Shaping a minibinder for a Leucobacter monooxygenase component

The target is component B of nitrilotriacetate monooxygenase from Leucobacter. The site on it combines a charged helix, strands bearing aromatic side chains, and loops rich in serine and arginine.

The target sequence: MSPDTATHATSPATPGVAPDAAAPAAAHTLPFDDRSYRDVMGSFASGVTVITTQGLDGPVGFTCQSFYSVSIDPPLVSFSIARTSRSLSAVRAHGRVVVNFLSAQQQHLSGQFARSGTDKWQGVEWTPSVSNGVPTLEGVTGWVAGDIEREIEAGDHLIFLVRVSGISTDPDRAPLLFYRGAYRELEYMI

The starting design, a helical minibinder of 64 residues: MTEEERKSQEAYEKFEEAKEALQRGNKDVSEETIKALEDLLNYDDSEAYFFKSEVENVLRRLRR

Modelled complex:
Amino acid sequence: MSPDTATHATSPATPGVAPDAAAPAAAHTLPFDDRSYRDVMGSFASGVTVITTQGLDGPVGFTCQSFYSVSIDPPLVSFSIARTSRSLSAVRAHGRVVVNFLSAQQQHLSGQFARSGTDKWQGVEWTPSVSNGVPTLEGVTGWVAGDIEREIEAGDHLIFLVRVSGISTDPDRAPLLFYRGAYRELEYMI
Amino acid sequence: MTEEERKSQEAYEKFEEAKEALQRGNKDVSEETIKALEDLLNYDDSEAYFFKSEVENVLRRLRR
Repeated sequence: MSPDTATHATSPATPGVAPDAAAPAAAHTLPFDDRSYRDVMGSFASGVTVITTQGLDGPVGFTCQSFYSVSIDPPLVSFSIARTSRSLSAVRAHGRVVVNFLSAQQQHLSGQFARSGTDKWQGVEWTPSVSNGVPTLEGVTGWVAGDIEREIEAGDHLIFLVRVSGISTDPDRAPLLFYRGAYRELEYMI
Repeated sequence: MTEEERKSQEAYEKFEEAKEALQRGNKDVSEETIKALEDLLNYDDSEAYFFKSEVENVLRRLRR
């Protein structure tokens, strides 16, 4: 999801080989650091999801901001997951997921599913999805269920393309939003 | 629970306390709390990238 930035490594001189003094340490010359990158990415407001699947020892899930609608025909969505995520092996092995759209009342689940090395499922209310049997969180604004169709290498993450087989929405629930490092809620305007 | 898991849980608890203090308009949190939040930024926890933005936001507000 993060752009490869518009600023790239210094190119060699036009004919033949660049002078040796210009060794390409260009990745180290990006005009931003991780903190400023996160600050800028935070300018793009989003909902919050929890991606769920089934592991060998029970349900698996992780908080994910990188959800995106991709295609209507066929129905495809995407999300990304870090290569080092403890959830990755379950996603690959089970091959089916639910994307749970968190509601405004579920800020605590956003934090809970973002904390590796804990019992993420303590106190969590869920049922198997009617679509694919994957754990589906109660109280969400909606969900998308599907099969992993494709895995795409994307730097320090993988992008998963999901073929959607089931959907649901609860229009009476307000969404959990995230913007500039803080959770937000909708404000009535007219 | 391992010692690392216990320290991580304690740091998350202090983070929640700091957020509650800010909601009450109280920026006078202990140096121990500030240290715990800074430690959260150093955890190598890839599922927590957007969470680090939240921690950074809280630290910024505490330091204003």

Every structure and binding outcome here comes from computation, not measurement. Each mutant is made from, and compared with, the best design so far, which I call the template.

At the start, the binder's third helix lays F50, S53 and E54 against target F178, while K52, E56 and R60 face the charged helix carrying target R35, R38 and D39. The preceding binder loop meets the target's loops through D45, S46 and E47, and Y12, on the binder's first helix, rests on target R115.

The first mutant, E54→Q, is predicted to be a worse binder than the template. Binder E54 lies against target F178 and Y183, and glutamine keeps its shape while removing its charge. The mutant has no reliable placement on the target, so contacts cannot explain the loss.

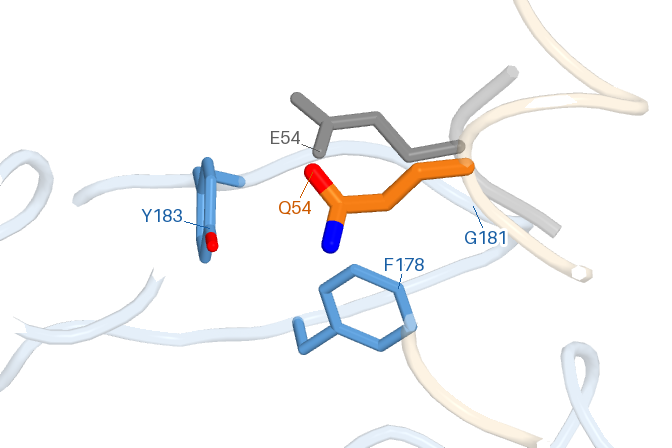
Binder E54→Q beside target F178, G181 and Y183, with the old side chain in gray, the new one in orange and target residues in blue. Dashes in these pictures mark polar contacts in a single prediction; the text follows the consensus of the predictions, so the two can differ.

The binder bearing E47→D and E54→S is expected to engage the target less tightly than the template does. Binder E47 touches target F62, hydrogen bonds to S85 and S87, and forms a salt bridge with K120. Aspartate has less reach, and serine at binder position 54 offers the target's rings less surface. Either could matter, but the bound arrangement is uncertain.

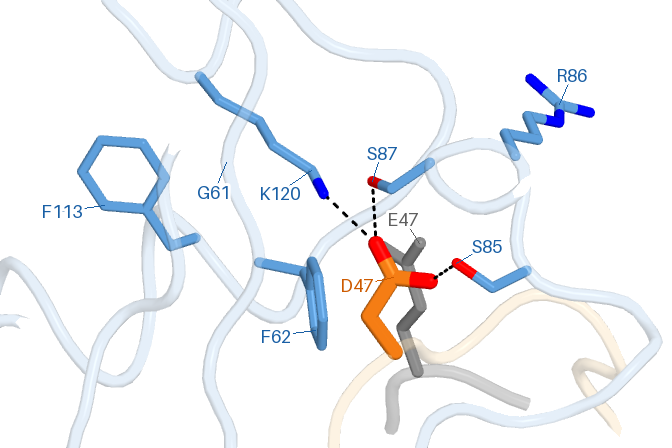
Binder E47→D with target F62, S85, S87 and K120.

For Y12→F, D45→Y, E54→R and R60→Y together, the computed effect on binding is unfavorable. In the template, binder D45 hydrogen bonds to target S116 and binder R60 pairs with target D39. Both become bulky, neutral rings, while binder position 54 reverses charge and position 12 loses a hydroxyl. No dependable complex emerges, and no one change can be blamed.

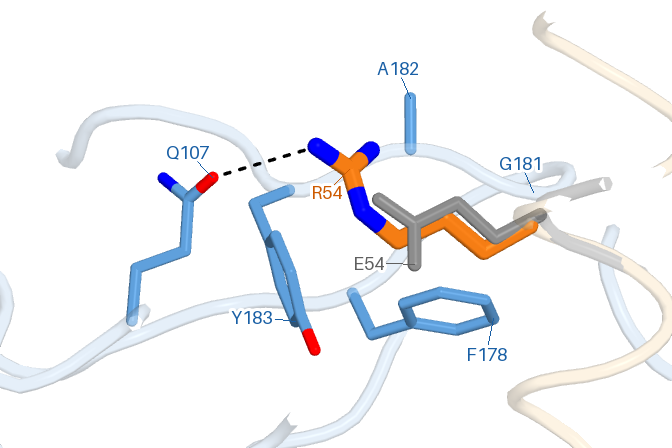
Binder E54→R with target Q107, F178, G181 and Y183.

With the template as the baseline, combining Y12→F, E47→W, E56→Y and R60→M sharply lowers predicted affinity. The last three changes remove the binder charges that pair with target K120, R38 and D39, respectively. Losing those salt bridges is a plausible cause, though the mutant cannot be placed well enough to check.

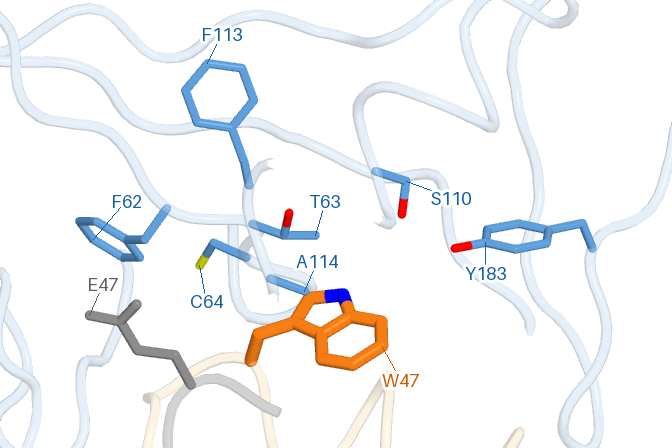
Binder E47→W with target F62, T63, F113, A114 and Y183.

Under E16→Q, E47→D, E54→M and V58→S, modelled affinity goes far down. Binder E16 and V58 have no lasting contact with the target, but a polar serine in place of valine might loosen the binder's own core. That is only a guess, since two interface residues change too and the binding geometry is unresolved.

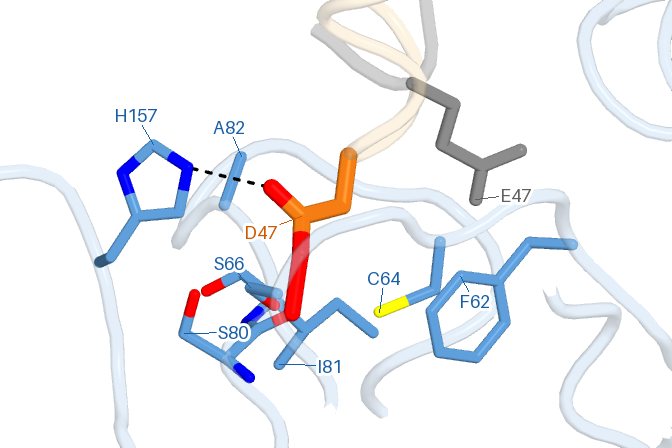
Binder E47→D with target F62, C64, A82 and H157.

The way I read the prediction, the set E47→D, F50→I, F51→L and E56→Q is a gain for binding. Binder D47 keeps its bonds to target S85 and K120 but lets go of S87. Binder I50 stays against target Q65, F178 and Y183 and trades T63 for the hydrophobic V48, while binder L51 grazes target A114.

Binder E56 pairs with target R38 but sits near the like charge of D39. Neutral Q56 hydrogen bonds to both, and to the backbone of target R35, so relief of repulsion may contribute. Elsewhere, binder E5 pairs with target R86, and binder E38 and L41 meet target R35. Binder R60 no longer crowds that arginine, and binder N57 loses its bond to the backbone of target R180. The credit cannot be divided, and all four changes enter the template.

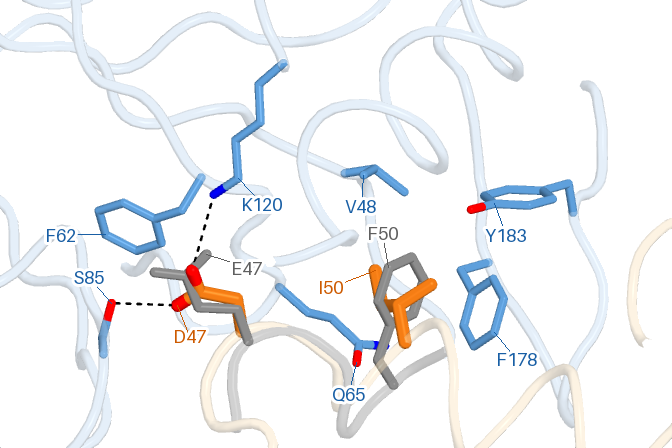
Binder E47→D and F50→I with target V48, F62, Q65, S85, K120, F178 and Y183.

The E54→I mutant is predicted to be about as good a binder as the template. Binder E54 now only brushes target F178, G181 and Y183, and isoleucine settles more fully onto the two rings. The binder also gains hydrogen bonds to target S116 and packing against A114, but its I50 leaves target Q65. These shifts may cancel out, and E54 stays.

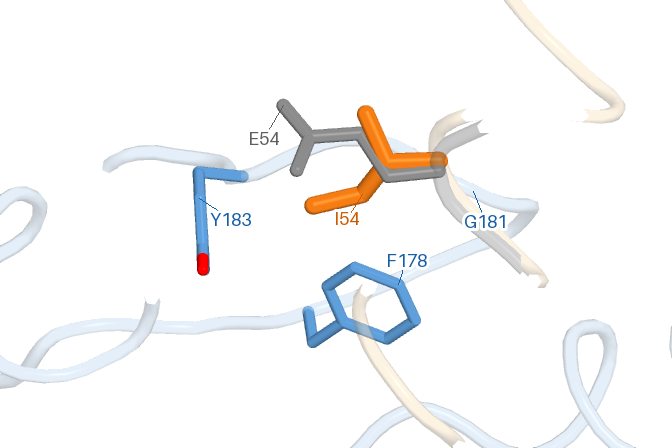
Binder E54→I with target F178, G181 and Y183.

The binder bearing S46→P is expected to engage the target more tightly than the template does. Serine at this loop position only skims target A82, whereas proline rests against target T84 and S85. On either side, binder D45 gains a hydrogen bond to the backbone of target S116, and binder D47 meets target A114. Proline restricts the backbone, so it may hold the loop in a shape that fits. P46 joins the template.

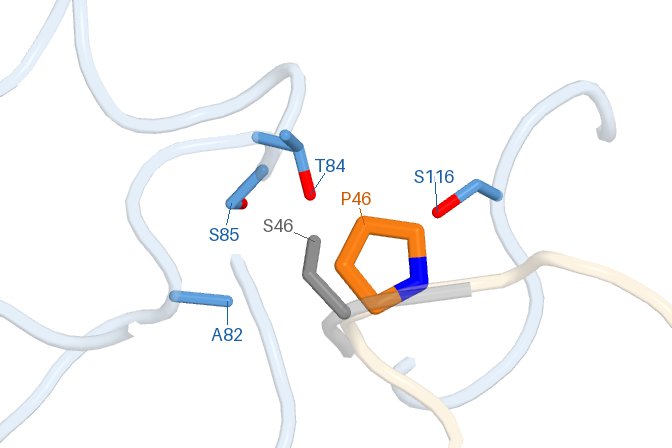
Binder S46→P with target A82, T84, S85 and S116.

For E54→V, the computed effect on binding is strongly unfavorable. Valine touches target Y183 just as glutamate does, and the losses appear elsewhere: binder L41 leaves target R35, and binder Q56 stops packing against target R38. Valine is a poor helix former, but similarly branched isoleucine is tolerated in the previous template, so the size of this drop remains unexplained.

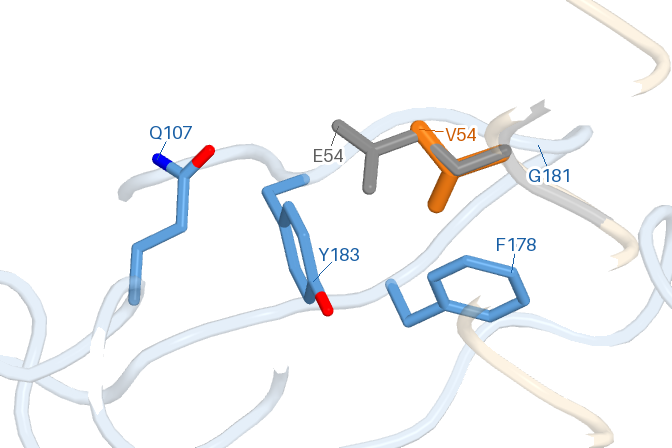
Binder E54→V with target Q107, F178, G181 and Y183.

Relative to the template, Q9→F keeps predicted affinity near baseline. Q9, on the binder's first helix, hydrogen bonds to target R115, while phenylalanine makes only glancing contact with it. That bond seems to be dispensable here, but the ring brings no advantage and is not kept.

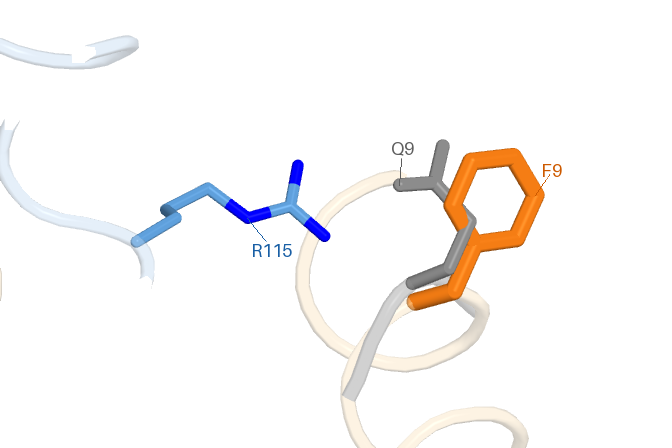
Binder Q9→F with target R115.

Under K52→Y, modelled affinity goes down. Both side chains lie against target R38 from the binder's third helix. The mutant even adds a backbone hydrogen bond between binder A48 and target A114, and brings binder I50 against target T63, so the contacts do not account for the decline.

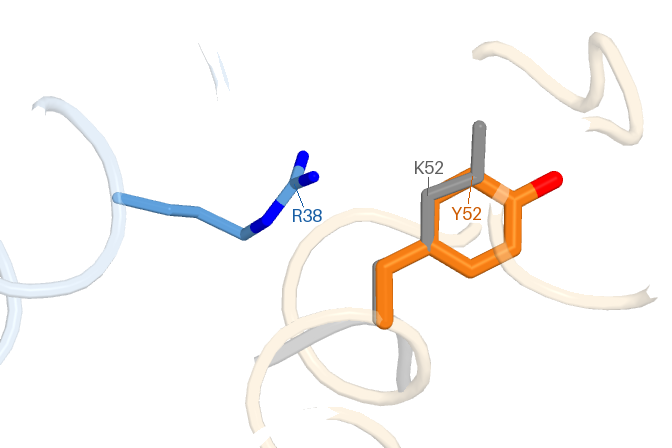
Binder K52→Y with target R38.

As I see it, D47→I is a large predicted loss for binding. Binder D47 hydrogen bonds to target S85 and S116, touches A114 and forms the salt bridge with K120. Isoleucine's hydrocarbon side chain can make none of those polar bonds, and the mutant finds no convincing position on the target. This single change suggests that the site wants an acid here.

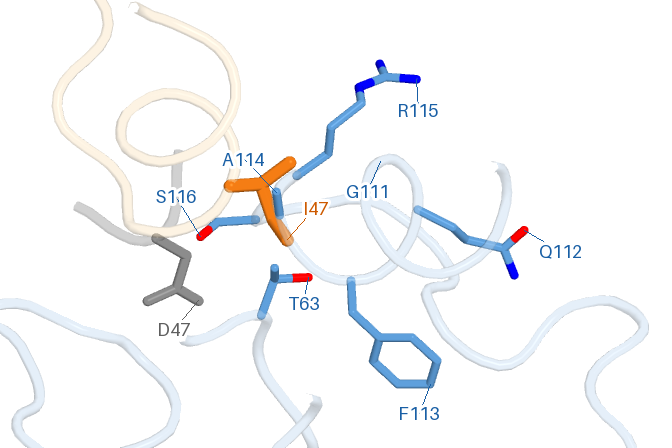
Binder D47→I, laid onto the template's pose, with target T63, F113, A114, R115 and S116.

The mutant combining E5→G, P46→F, A48→F and I50→A is predicted to be a far worse binder than the template. It removes the acid that pairs with target R86, puts two large rings into the binder loop, and shrinks the side chain that sits among target V48, Q65, F178 and Y183. Any of these could hurt, and there is no trustworthy complex to inspect.

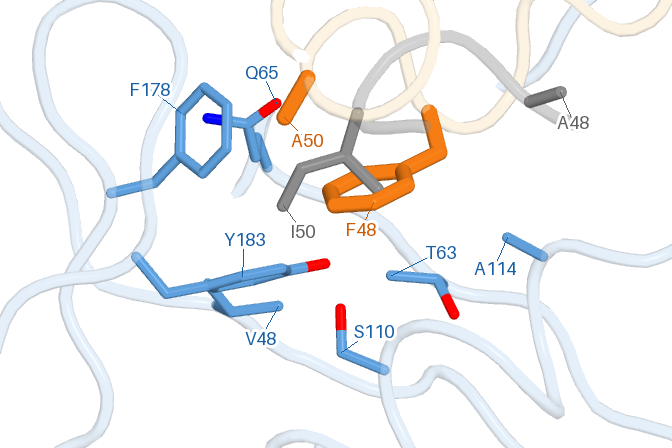
Binder I50→A and A48→F with target V48, Q65, A114, F178 and Y183.

The binder bearing K52→Q is expected to hold the target less tightly than the template does. Glutamine hardly reaches target R38, which now packs against binder S53 and no longer against Q56. Binder L41 also loses target R35, and binder I50 loses target Y183. Since tyrosine falls short as well, lysine's long, flexible, charged side chain may help in a way that simple contact does not capture.

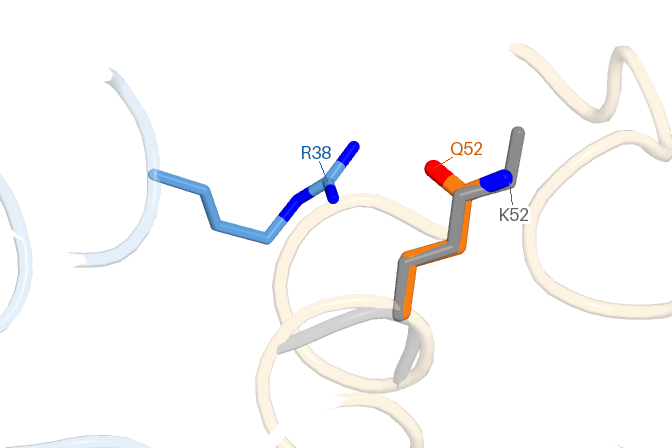
Binder K52→Q with target R38.

The computed effect of Q56→Y on binding is unfavorable. Tyrosine still leans on target R35, but gives up glutamine's hydrogen bonds to that residue's backbone and to target R38 and D39. Binder E38, L41 and K52 lose contacts with the same helix. A slim amide that both donates and accepts hydrogen bonds seems to suit these mixed charges better than a bulky ring.

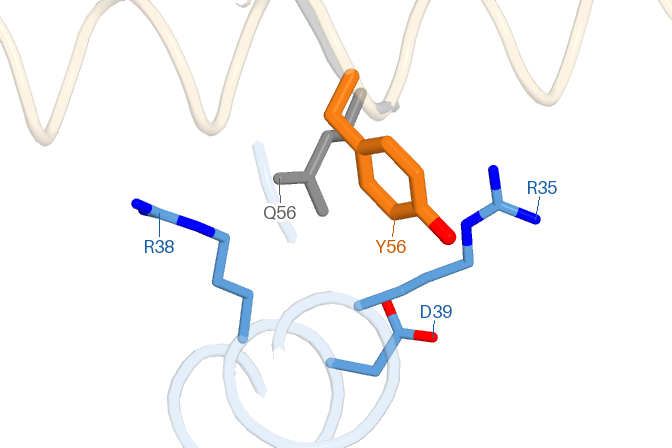
Binder Q56→Y with target R35, R38 and D39.

Against the template, the pair E38→D and I50→W greatly lowers predicted affinity. D38, on the binder's second helix, keeps the salt bridge to target R35. Binder W50 retains isoleucine's partners, adds target T63 and C64, and hydrogen bonds to Y183, while binder D47 loses touch with target A114. Despite its extra contacts, tryptophan may be too large for the binder to seat well, though neither change is tested alone.

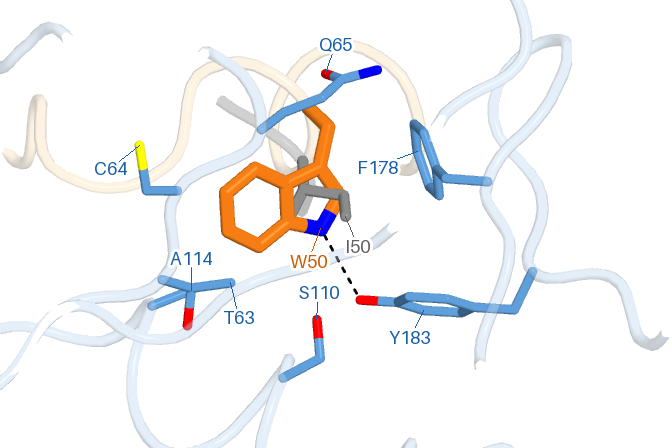
Binder I50→W with target T63, C64, Q65, F178 and Y183.

Under Y12→F, modelled affinity holds roughly steady. Either ring on the binder's first helix lies against target R115, as aromatic rings often do with arginine. The hydroxyl appears to add little, and the template keeps Y12.

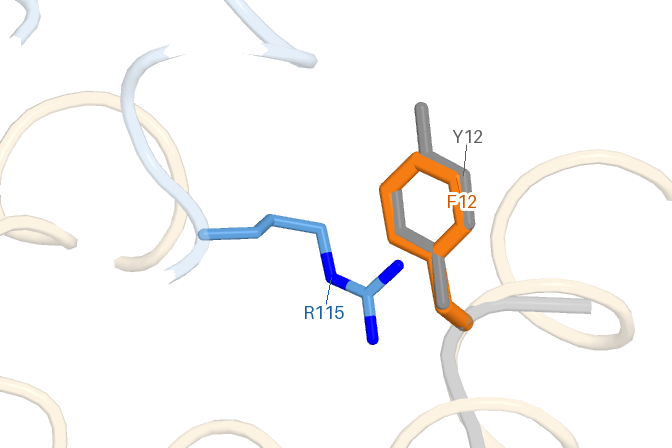
Binder Y12→F with target R115.

To my eye, Q9→N together with Y49→R is a predicted gain for binding. Binder N9 preserves the hydrogen bond to target R115 with a shorter amide. At the start of the binder's third helix, Y49 lies against target R38, whereas R49 reaches target H157, packing against it and forming a hydrogen bond. Binder I50 also gains target T63, and binder S53 gains target R38. The histidine contact is a tempting explanation, but its effect is not isolated. Both changes are kept.

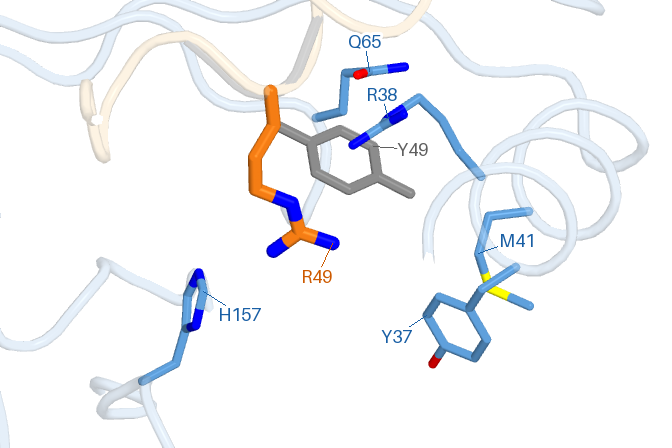
Binder Y49→R with target Y37, R38, M41, Q65 and H157.

That mutant is the best design overall, carrying Q9→N, S46→P, E47→D, Y49→R, F50→I, F51→L and E56→Q. It is predicted to bind far better than the starting design, and its interface is modelled with confidence.

The final sequence: MTEEERKSNEAYEKFEEAKEALQRGNKDVSEETIKALEDLLNYDDPDARILKSEVQNVLRRLRR

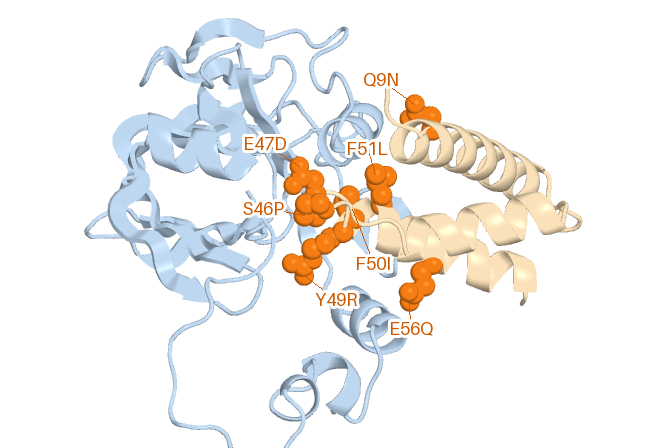
The final complex, with the target in pale blue, the binder in pale orange and side chains that differ from the start as orange spheres.

The predictions favor an interface carried by the binder's third helix and the loop leading into it. In that loop they favor proline at position 46, against target T84 and S85, and an acid at 47 to meet target K120 and the nearby serines. On the helix they favor a medium-sized hydrophobic residue at 50, against target V48, F178 and Y183, lysine at 52 beside target R38, and a neutral amide at 56 to bridge target R38 and D39. Binder R49 and L51 extend the interface to target H157 and A114, although they, like I50, arrive only in combination with other changes.

The binder's first helix is more forgiving where positions 9 and 12 meet target R115. Binder position 54 is harder to read: glutamate is the safe choice, and isoleucine matches it in one template, but glutamine and especially valine lower predicted affinity. The predictions also argue against a hydrophobic residue at binder position 47, tyrosine or glutamine at 52, tyrosine at 56 and, less certainly, a very small or very large side chain at 50.